Interviewer: This site on a DUF2726 domain-containing protein mixes hydrophobic side chains with glutamines, charged groups and exposed backbone. How does an antibody cover the greasy parts without paying too much to strip water from the polar ones?

The target sequence is: MDFNYRAKRIMTSNEVEFFQRLRRANPGGYVFPQVAFSALLEPSSRNKWAAFKHISQKRVDYAIYNNRLELLCIVELDDRTHHPKKDAVRDAAFASAGIVTLRWQASNKPDETQIRTQLEQFKVI

The starting antibody Fv is: VH: EVQLQQSGPELVKPGASVKMSCKASGYTINLRLSHWVKQKPGQGLEWIGYIDTRSGKTKYNEKFKGKATLTSDKSSSTAYMELSSLASEDSAVYYCARGPALYLFFYWGQGTLVTVSA VL: NIMMTQSPSSLAVSAGEKVTMSCKSSQSLQYPNSLDNGLAWYQQKPGQSPKLLIYWASTRYSGVPDRFTGSGSGTDFTLTISSVQAEDLAVYYCHQSYSGATFGGGTKLEIK

Computed backbone of the complex, before any changes:
Amino acid sequence: MDFNYRAKRIMTSNEVEFFQRLRRANPGGYVFPQVAFSALLEPSSRNKWAAFKHISQKRVDYAIYNNRLELLCIVELDDRTHHPKKDAVRDAAFASAGIVTLRWQASNKPDETQIRTQLEQFKVI
Amino acid sequence: EVQLQQSGPELVKPGASVKMSCKASGYTINLRLSHWVKQKPGQGLEWIGYIDTRSGKTKYNEKFKGKATLTSDKSSSTAYMELSSLASEDSAVYYCARGPALYLFFYWGQGTLVTVSA
Amino acid sequence: NIMMTQSPSSLAVSAGEKVTMSCKSSQSLQYPNSLDNGLAWYQQKPGQSPKLLIYWASTRYSGVPDRFTGSGSGTDFTLTISSVQAEDLAVYYCHQSYSGATFGGGTKLEIK
């Protein structure tokens, strides 16, 4: 049986609007949407097969880079406004590699100035 | 996997200087700043300053200006701290720390004990 | 210069009990136009280096058990251990990461 596919959008309209804010807040740098975990992480512990499978099929909303293509942080736009839990397992996976996640609510997105203020802590001079 | 290895303990006389090291190993993307923290026996933690191991730029807690001097070796990702004109109040464990953002200390060295004894 | 005040300075509890400790800053640690706060909690067990538990007031670091919870904003912050275990014997330091790096005086936790 042959498989058929249709094109889909890389981001929702809300995510596209926020992508533009992130770009303006990170001049000279890069913002990459929908980056696979496997593009950013590799297993460093025992049981590499289970660790690899754990990150398979997962993506971050945005990866923020400086002008040298060094990763500054992950950005997640959370659409769960009343959900009490964060994806702590997800964020901990990145933290184990020394990568932190900035997490914002889609219902209360930061403006360009707020984003720039937060990004200053990763632009270690 | 990231490890910060500090130089061994120092026993020194008042008025002398001591230079200690902190070497980062393991792969990480955002660990340029080497921070230094003082802890006197049985006491709390005091931030001394940082050095950017890539550029050599430093920032000091005002309290430690003239006491601590931070340098680095770009090729080895090693940071150094020199303490001058040692006195009894300088007896402490000195930690190095690094992290992915300016004041987030994800990784700590094992500490270097400095004992100033007549 | 931001001053950090922790309380209590020490406490002793039995295993399984809930522990709450306080950290107060002399000025707001909330980033301008943000809900994020520049506050972290570190654990230092006897004879060991400090270890990060919580950053940005409420974000648990990798490998930290879920019995540790950070909360608060602005100038008032709390670390809670929901069911204390024997290995939690340590001094707990809060730390402002907002503007420079200032540690609180610590809270020593003992297990009866």
């Amino acid at each position: 049986m042959d498989f058929n596919y249709r094109a889909k959008r890389i981001m929702t309209s809300n995510e596209v609007e926020f992508f533009q804010r992130l770009r303006r807040a990170n001049p000279g740098g890069y913002v990459f949407p929908q980056v696979a975990f496997s593009a950013l992480l590799e297993p460093s512990s025992r049981n590499k097969w289970a660790a690899f499978k754990h990150i398979s099929q997962k993506r971050v909303d945005y990866a923020i880079y400086n002008n040298r293509l060094e990763l500054l942080c992950i950005v997640e736009l959370d659409d769960r406004t009343h959900h009490p839990k964060k994806d702590a397992v997800r964020d901990a996976a990145f933290a184990s590699a020394g990568i932190v996640t900035l997490r914002w609510q889609a219902s209360n997105k930061p403006d360009e100035t707020q984003i720039r203020t937060q990004l200053e802590q990763f632009k270690v001079i | 996997e990231v490890q910060l290895q500090q130089s061994g303990p120092e026993l020194v006389k008042p008025g002398a200087s001591v230079k200690m090291s902190c070497k980062a190993s393991g792969y990480t993307i955002n660990l340029r700043l080497s921070h230094w923290v003082k802890q006197k026996p049985g006491q709390g933690l005091e931030w001394i300053g940082y050095i950017d191991t890539r550029s050599g730029k430093t920032k000091y807690n005002e309290k430690f200006k003239g006491k601590a001097t931070l340098t680095s070796d770009k090729s080895s990702s090693t940071a150094y701290m020199e303490l001058s004109s040692l006195a009894s109040e300088d007896s402490a464990v000195y930690y190095c720390a690094r992290g992915p953002a300016l004041y987030l200390f994800f990784y700590w060295g094992q500490g270097t004990l400095v004992t100033v004894s007549a | 210069n931001i001053m950090m005040t922790q309380s209590p300075s020490s406490l002793a509890v039995s295993a399984g009990e809930k522990v709450t400790m306080s950290c107060k800053s002399s000025q707001s640690l909330q980033y301008p136009n943000s809900l994020d706060n520049g506050l972290a909690w570190y654990q230092q067990k006897p004879g060991q280096s400090p270890k990060l538990l919580i950053y940005w007031a409420s974000t648990r670091y990798s490998g930290v058990p879920d019995r540790f919870t950070g909360s608060g904003s602005g100038t008032d912050f709390t670390l809670t251990i929901s069911s204390v275990q024997a290995e939690d014997l340590a001094v707990y330091y809060c730390h402002q990461s907002y503007s420079g790096a200032t540690f609180g005086g610590g809270t020593k936790l003992e297990i009866k």

Designer: We can take that mutant by mutant. All effects on binding are estimated from modelled structures, and none has been tested experimentally. Numbering is sequential along each chain. Antibody residues carry HC or LC, for heavy or light chain, and unlabelled residues are the target's.

Interviewer: What comes of combining HC L31F, HC A101L, HC L102M and LC N33G?

Designer: Initially HC L31 has no steady partner, HC A101 meets Q121 and F122, HC L102 meets Q121 and V124, and LC N33 lies against Q114. The combination is predicted to stabilize the complex and becomes the parent sequence. HC F31 reaches G98, HC L101 retains both partners, and HC M102 and LC G33 keep backbone hydrogen bonds to Q121 and Q114, respectively. LC S34 gains a bond to Q118, while HC N30 loses one to L71. Fuller hydrophobic coverage may help, but no mutation can take sole credit.

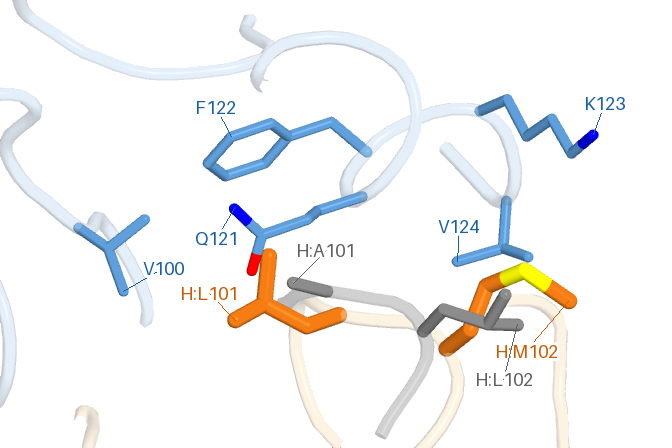
HC A101L and HC L102M near Q121, F122 and V124, with old side chains gray, new ones orange and target residues blue. Only one of the repeated predictions is pictured each time, with dashes for its possible hydrogen bonds; the text goes by what most predictions agree on, which may be fewer bonds.

Interviewer: What about LC G33Q?

Designer: The glycine bonds to Q114 through its backbone. With glutamine, the modelled interaction gets weaker. The bond survives and packing against Q114 is added, so contacts don't explain the loss. Perhaps the loop prefers glycine's conformational freedom.

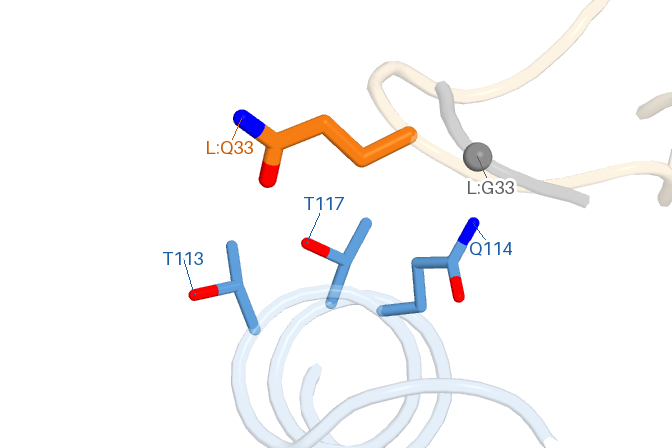
LC G33Q beside target T113, Q114 and T117.

Interviewer: And HC L101M, HC F106Y, LC S34D and LC Y61R together?

Designer: HC L101 touches Q121 and F122, HC F106 covers A95, G98 and V100, LC S34 bonds to Q118, and LC Y61 rests on A95. This set is predicted to destabilize the complex greatly. No reliable arrangement emerges, so new contacts are unknown. Added polarity around the nonpolar A95 is one possible cause.

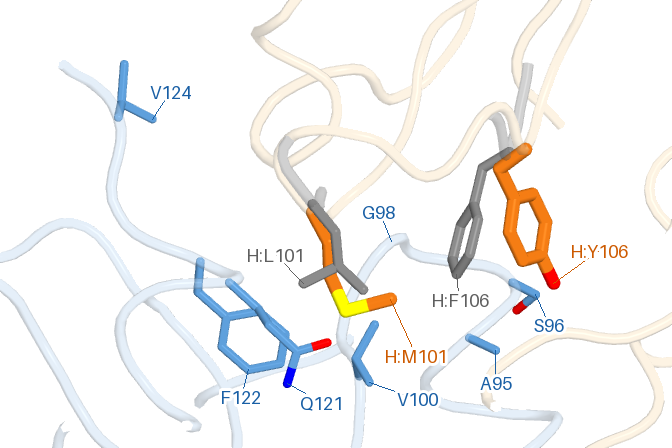
HC L101M and HC F106Y with target A95, G98, V100, Q121 and F122.

Interviewer: How about HC L33M, HC P100Y, HC Y107Q and LC P32F?

Designer: HC L33 contacts V124, HC P100 sits against V100, HC Y107 bonds to the G98 backbone, and LC P32 grazes T117. The modelled interaction gets much weaker, and the antibody's placement is uncertain. Replacing prolines with aromatics could reshape or crowd the loops, though the causes aren't separable.

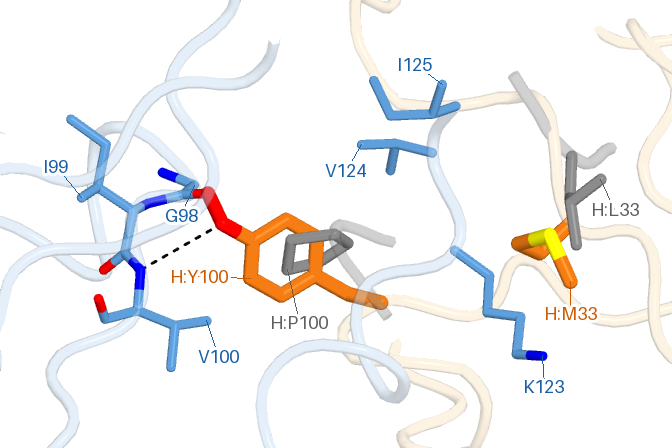
HC P100Y and HC L33M near target G98, V100 and V124.

Interviewer: What does HC F106R do alone?

Designer: The phenylalanine spans A95, G98 and V100. Arginine is predicted to destabilize the complex severely, leaving no dependable geometry. That patch offers little to compensate a buried charge, so it probably suits a nonpolar ring better.

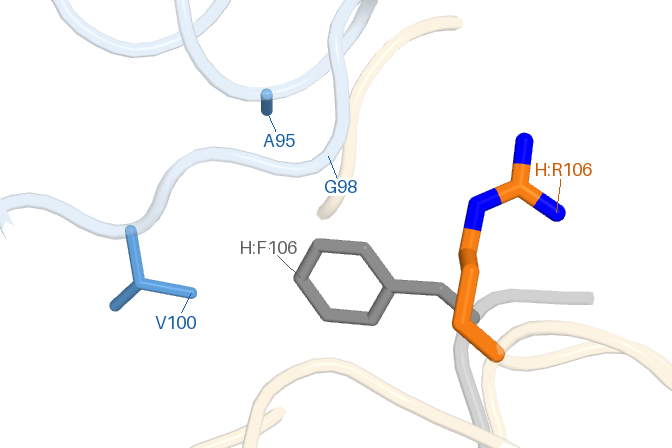
HC F106R facing target A95, G98 and V100.

Interviewer: And LC S62L, in the second light-chain loop?

Designer: The serine touches A92 and S96 and hydrogen-bonds to the A92 backbone. Leucine makes the modelled interaction weaker. It retains only S96, and despite gains elsewhere, HC F106 and LC Y61 lose A95. A bulkier side chain without a hydroxyl may sit less closely against this helix.

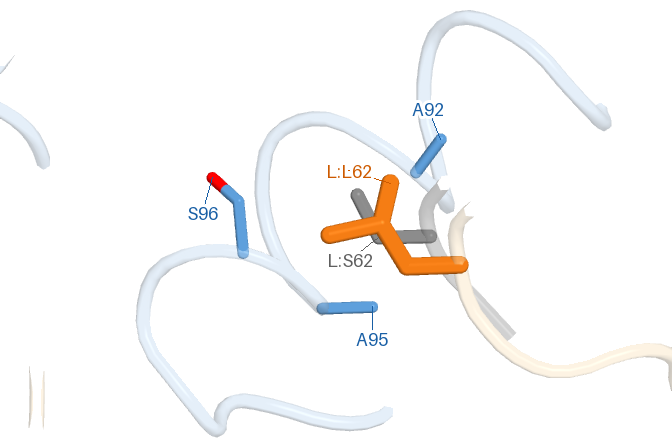
LC S62L alongside target A92, A95 and S96.

Interviewer: Suppose the mutant has HC F31H, HC R54Y, HC F106Y and LC D36H.

Designer: In the parent sequence, HC F31 touches G98, HC R54 forms a salt bridge with E70 near R68, HC F106 covers its patch around V100, and LC D36 bonds to Q118. The prediction is a less stable complex. HC H31 bonds to the G98 backbone and HC Y54 to R68, but HC Y106 keeps only G98, and LC H36 merely skims L102 and Q118. E70 now pairs with HC R32. Lost hydrophobic packing may outweigh the new bonds.

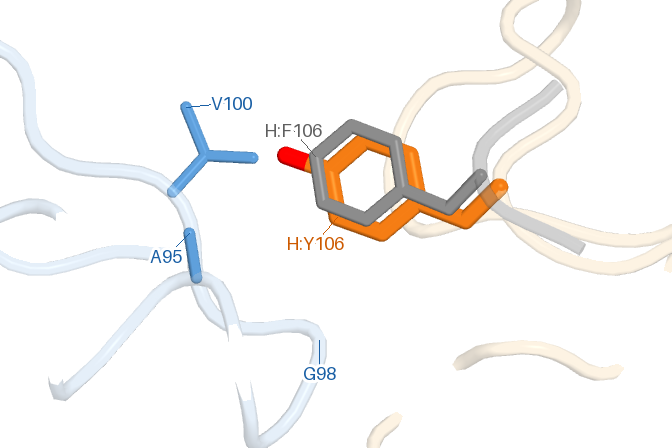
HC F106Y with target A95, G98 and V100.

Interviewer: What if HC F106Y comes with HC I29R, LC G33Q and LC D36T?

Designer: HC F106 starts on that same patch, HC I29 brushes L71 and I125, and LC G33 and LC D36 bond to Q114 and Q118, respectively. Here the modelled interaction gets far weaker. HC R29 bonds to the L71 and G98 backbones, and LC T36 still bonds to Q118. However, HC Y106 misses A95, and hydrogen bonds disappear at LC Q33, LC S34 and LC W56. These scattered losses may add up.

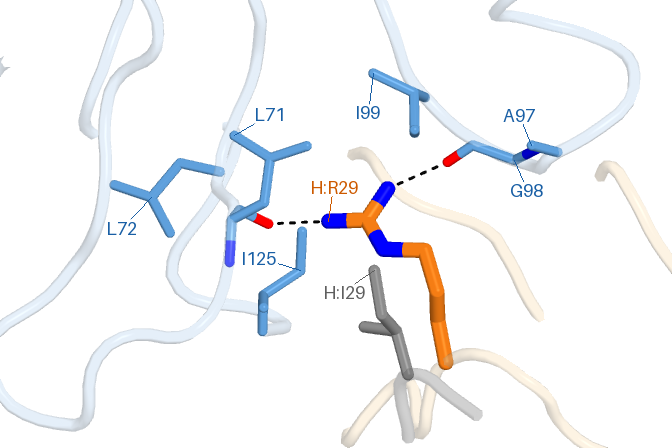
HC I29R among target L71, G98, I99 and I125.

Interviewer: How do HC R32F, HC R54D, LC G33E and LC Y55I fare?

Designer: HC R32 lies against V124 and I125, HC R54 pairs with E70, LC G33 bonds to Q114, and LC Y55 lightly contacts A95 and V100. Together the mutations are predicted to destabilize the complex sharply, with no trustworthy pose. Aspartate might repel E70, but the other changes could matter as much.

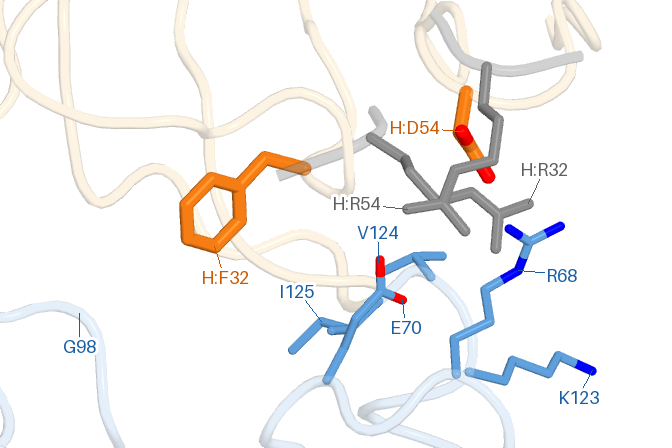
HC R32F and HC R54D, overlaid on the parent pose, near target R68, E70, V124 and I125.

Interviewer: And HC I29L, HC R32K, LC G33V and LC Y61F?

Designer: HC I29 grazes L71 and I125, HC R32 meets V124 and I125, LC G33 bonds to Q114, and LC Y61 touches A95. The modelled interaction weakens greatly, and no new contacts can be assigned. Most of these swaps are conservative, which makes the branched valine replacing glycine a suspect, though an unproven one.

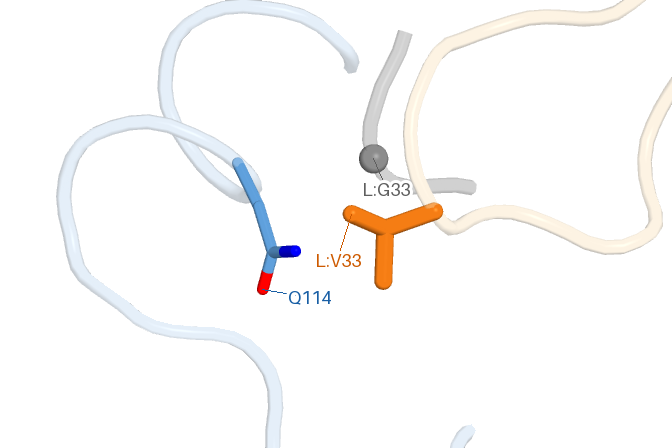
LC G33V, overlaid on the parent pose, beside target Q114.

Interviewer: What happens with HC P100D alone?

Designer: This proline, in the third heavy-chain loop, rests against V100. Aspartate is predicted to be strongly destabilizing, and the docking becomes uncertain. A charge beside valine could be costly, as could losing proline's backbone constraint.

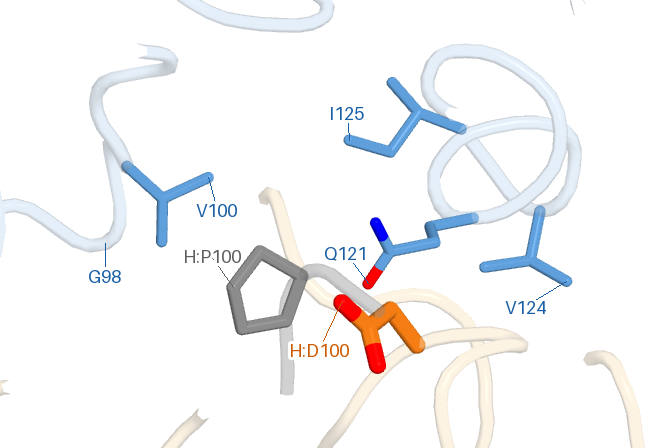
HC P100D, overlaid on the parent pose, near target G98, V100 and V124.

Interviewer: And HC P100V?

Designer: It replaces the same contact with V100. Again the modelled interaction gets much weaker, without a settled pose. Since valine is nonpolar, charge cannot explain both results. Proline's ring probably sets a loop shape that fits the target.

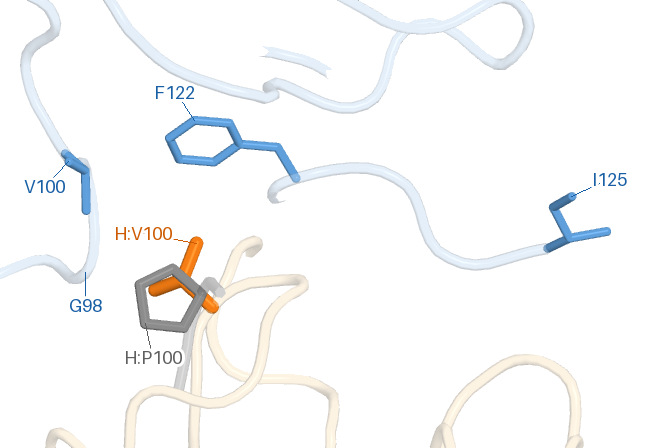
HC P100V with target G98, V100, F122 and I125.

Interviewer: What about LC G33T?

Designer: Glycine offers just its backbone bond to Q114. Threonine is predicted to destabilize the complex. Like glutamine, it keeps that bond and adds contact with Q114, which again suggests that backbone freedom matters more here than extra surface.

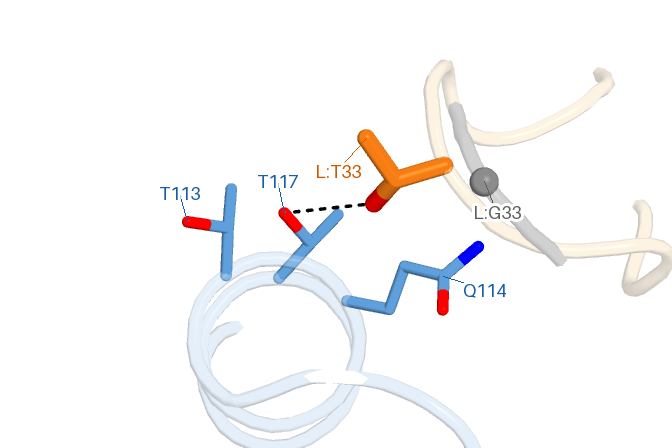
LC G33T near target T113, Q114 and T117.

Interviewer: In the same loop, what does LC D36N do?

Designer: The aspartate hydrogen-bonds to Q118. The modelled interaction gets stronger, and this mutant becomes the parent sequence. Asparagine only brushes L102 and Q118, so contacts don't account for the gain. A neutral amide may be cheaper to desolvate. Histidine and threonine here came with other mutations, so they don't test that idea.

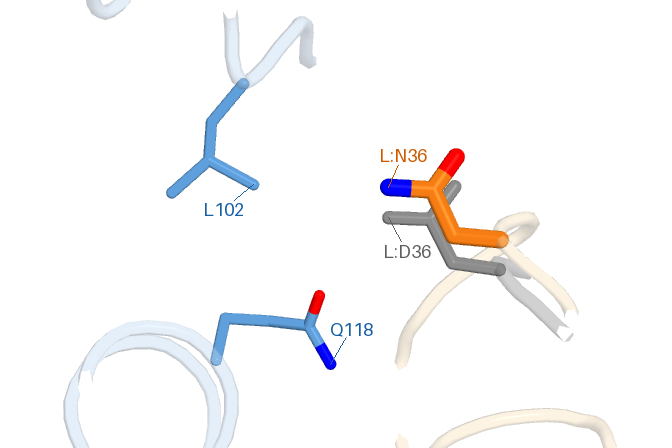
LC D36N beside target L102 and Q118.

Interviewer: And LC S97Y, in the third light-chain loop?

Designer: The serine has no lasting target contact. Tyrosine is predicted to stabilize the complex and joins the parent sequence. It touches Q121 only lightly, but HC M102 gains packing with Q121, HC I29 with I125, and LC P32 with Q114, while LC W56 loses its bond to Q121. The benefit may come indirectly, from neighbouring loops settling onto the target.

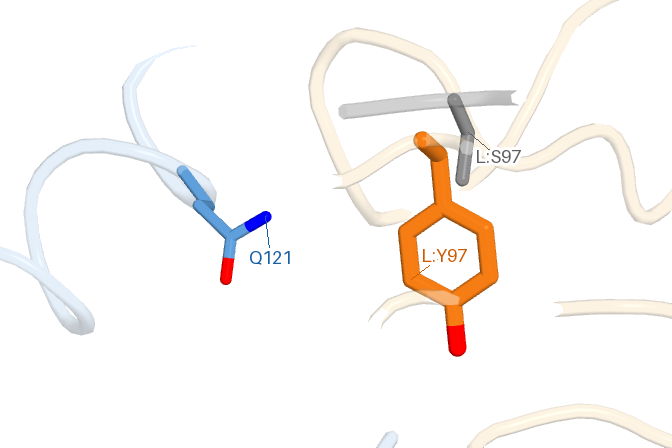
LC S97Y next to target Q121.

Interviewer: What follows from LC W56T?

Designer: The tryptophan covers V100 and L102 and bonds to the T101 backbone. Without it, the modelled interaction gets far weaker. Threonine makes no steady contact, although LC S34 picks up a bond to Q118. It is probably too short to replace an indole that supplies both a broad face and a hydrogen-bond donor to this strand.

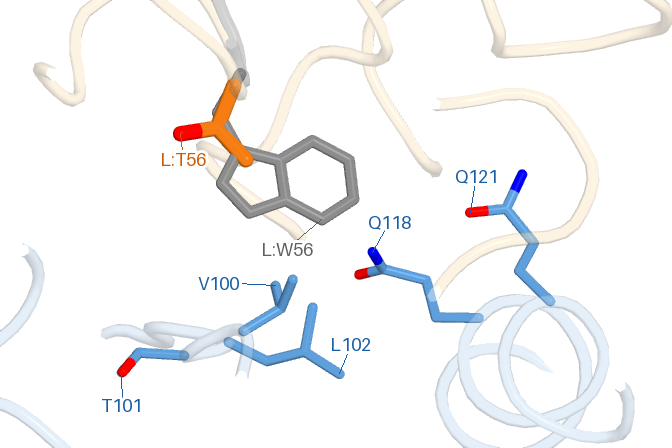
LC W56T opposite target V100, T101 and L102.

Interviewer: And the framework mutation LC Y55T?

Designer: That tyrosine only skims D91, A95 and V100. Threonine is predicted to destabilize the complex greatly. It has no persistent target contact, and while LC N36 gains a bond to Q118, HC I29 and HC F31 lose I125, and HC M102 loses packing with Q121. The tyrosine may brace the surrounding loops.

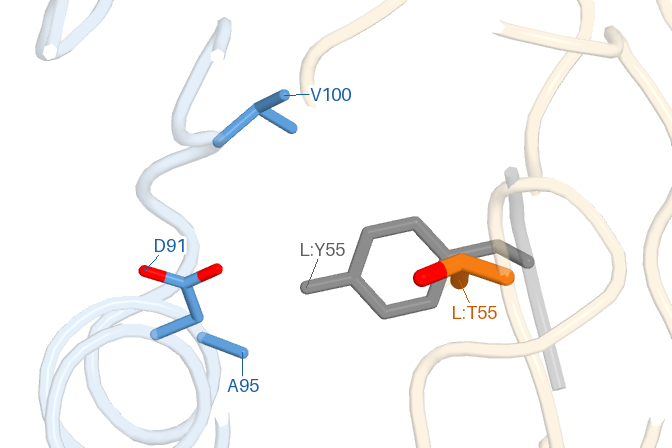
LC Y55T near target D91, A95 and V100.

Interviewer: Which design comes out best overall?

Designer: The one carrying HC L31F, HC A101L, HC L102M, LC N33G, LC D36N and LC S97Y. Its modelled interaction is much stronger than the starting antibody's, and its interface is confidently predicted.

Its sequence is: VH: EVQLQQSGPELVKPGASVKMSCKASGYTINFRLSHWVKQKPGQGLEWIGYIDTRSGKTKYNEKFKGKATLTSDKSSSTAYMELSSLASEDSAVYYCARGPLMYLFFYWGQGTLVTVSA VL: NIMMTQSPSSLAVSAGEKVTMSCKSSQSLQYPGSLNNGLAWYQQKPGQSPKLLIYWASTRYSGVPDRFTGSGSGTDFTLTISSVQAEDLAVYYCHQYYSGATFGGGTKLEIK

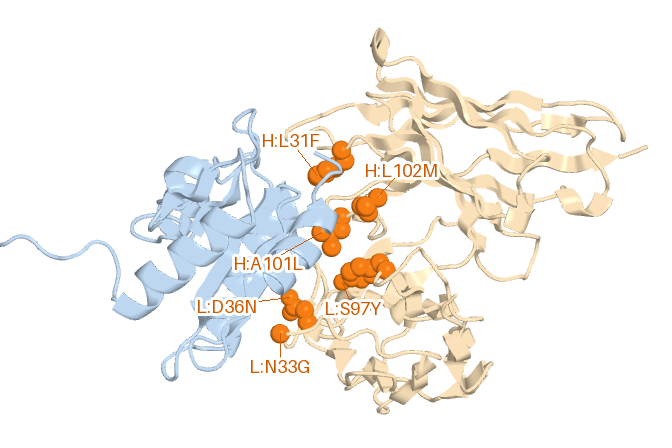
The whole final complex, with the target pale blue, the antibody pale orange and side chains that differ from the start as orange spheres.

Interviewer: So what does this target want from a binder?

Designer: The predictions favor aromatic cover over A95, G98, V100 and L102, supplied by HC F106 and LC W56, with HC P100 and LC Y55 probably supporting the shape. Hydrophobic HC L101 and HC M102 cover Q121, F122 and V124, and HC F31 meets G98 and I125, although their benefit appears only within a group of mutations. HC R32 bonds to the target's C-terminal backbone, and HC R54 pairs with E70.

On the light chain, the predictions also favor flexible LC G33, neutral LC N36, small polar LC S62 and aromatic LC Y97. They argue against putting charge beside V100, shrinking the central aromatics, or replacing that proline or glycine, even when a larger side chain offers extra contact.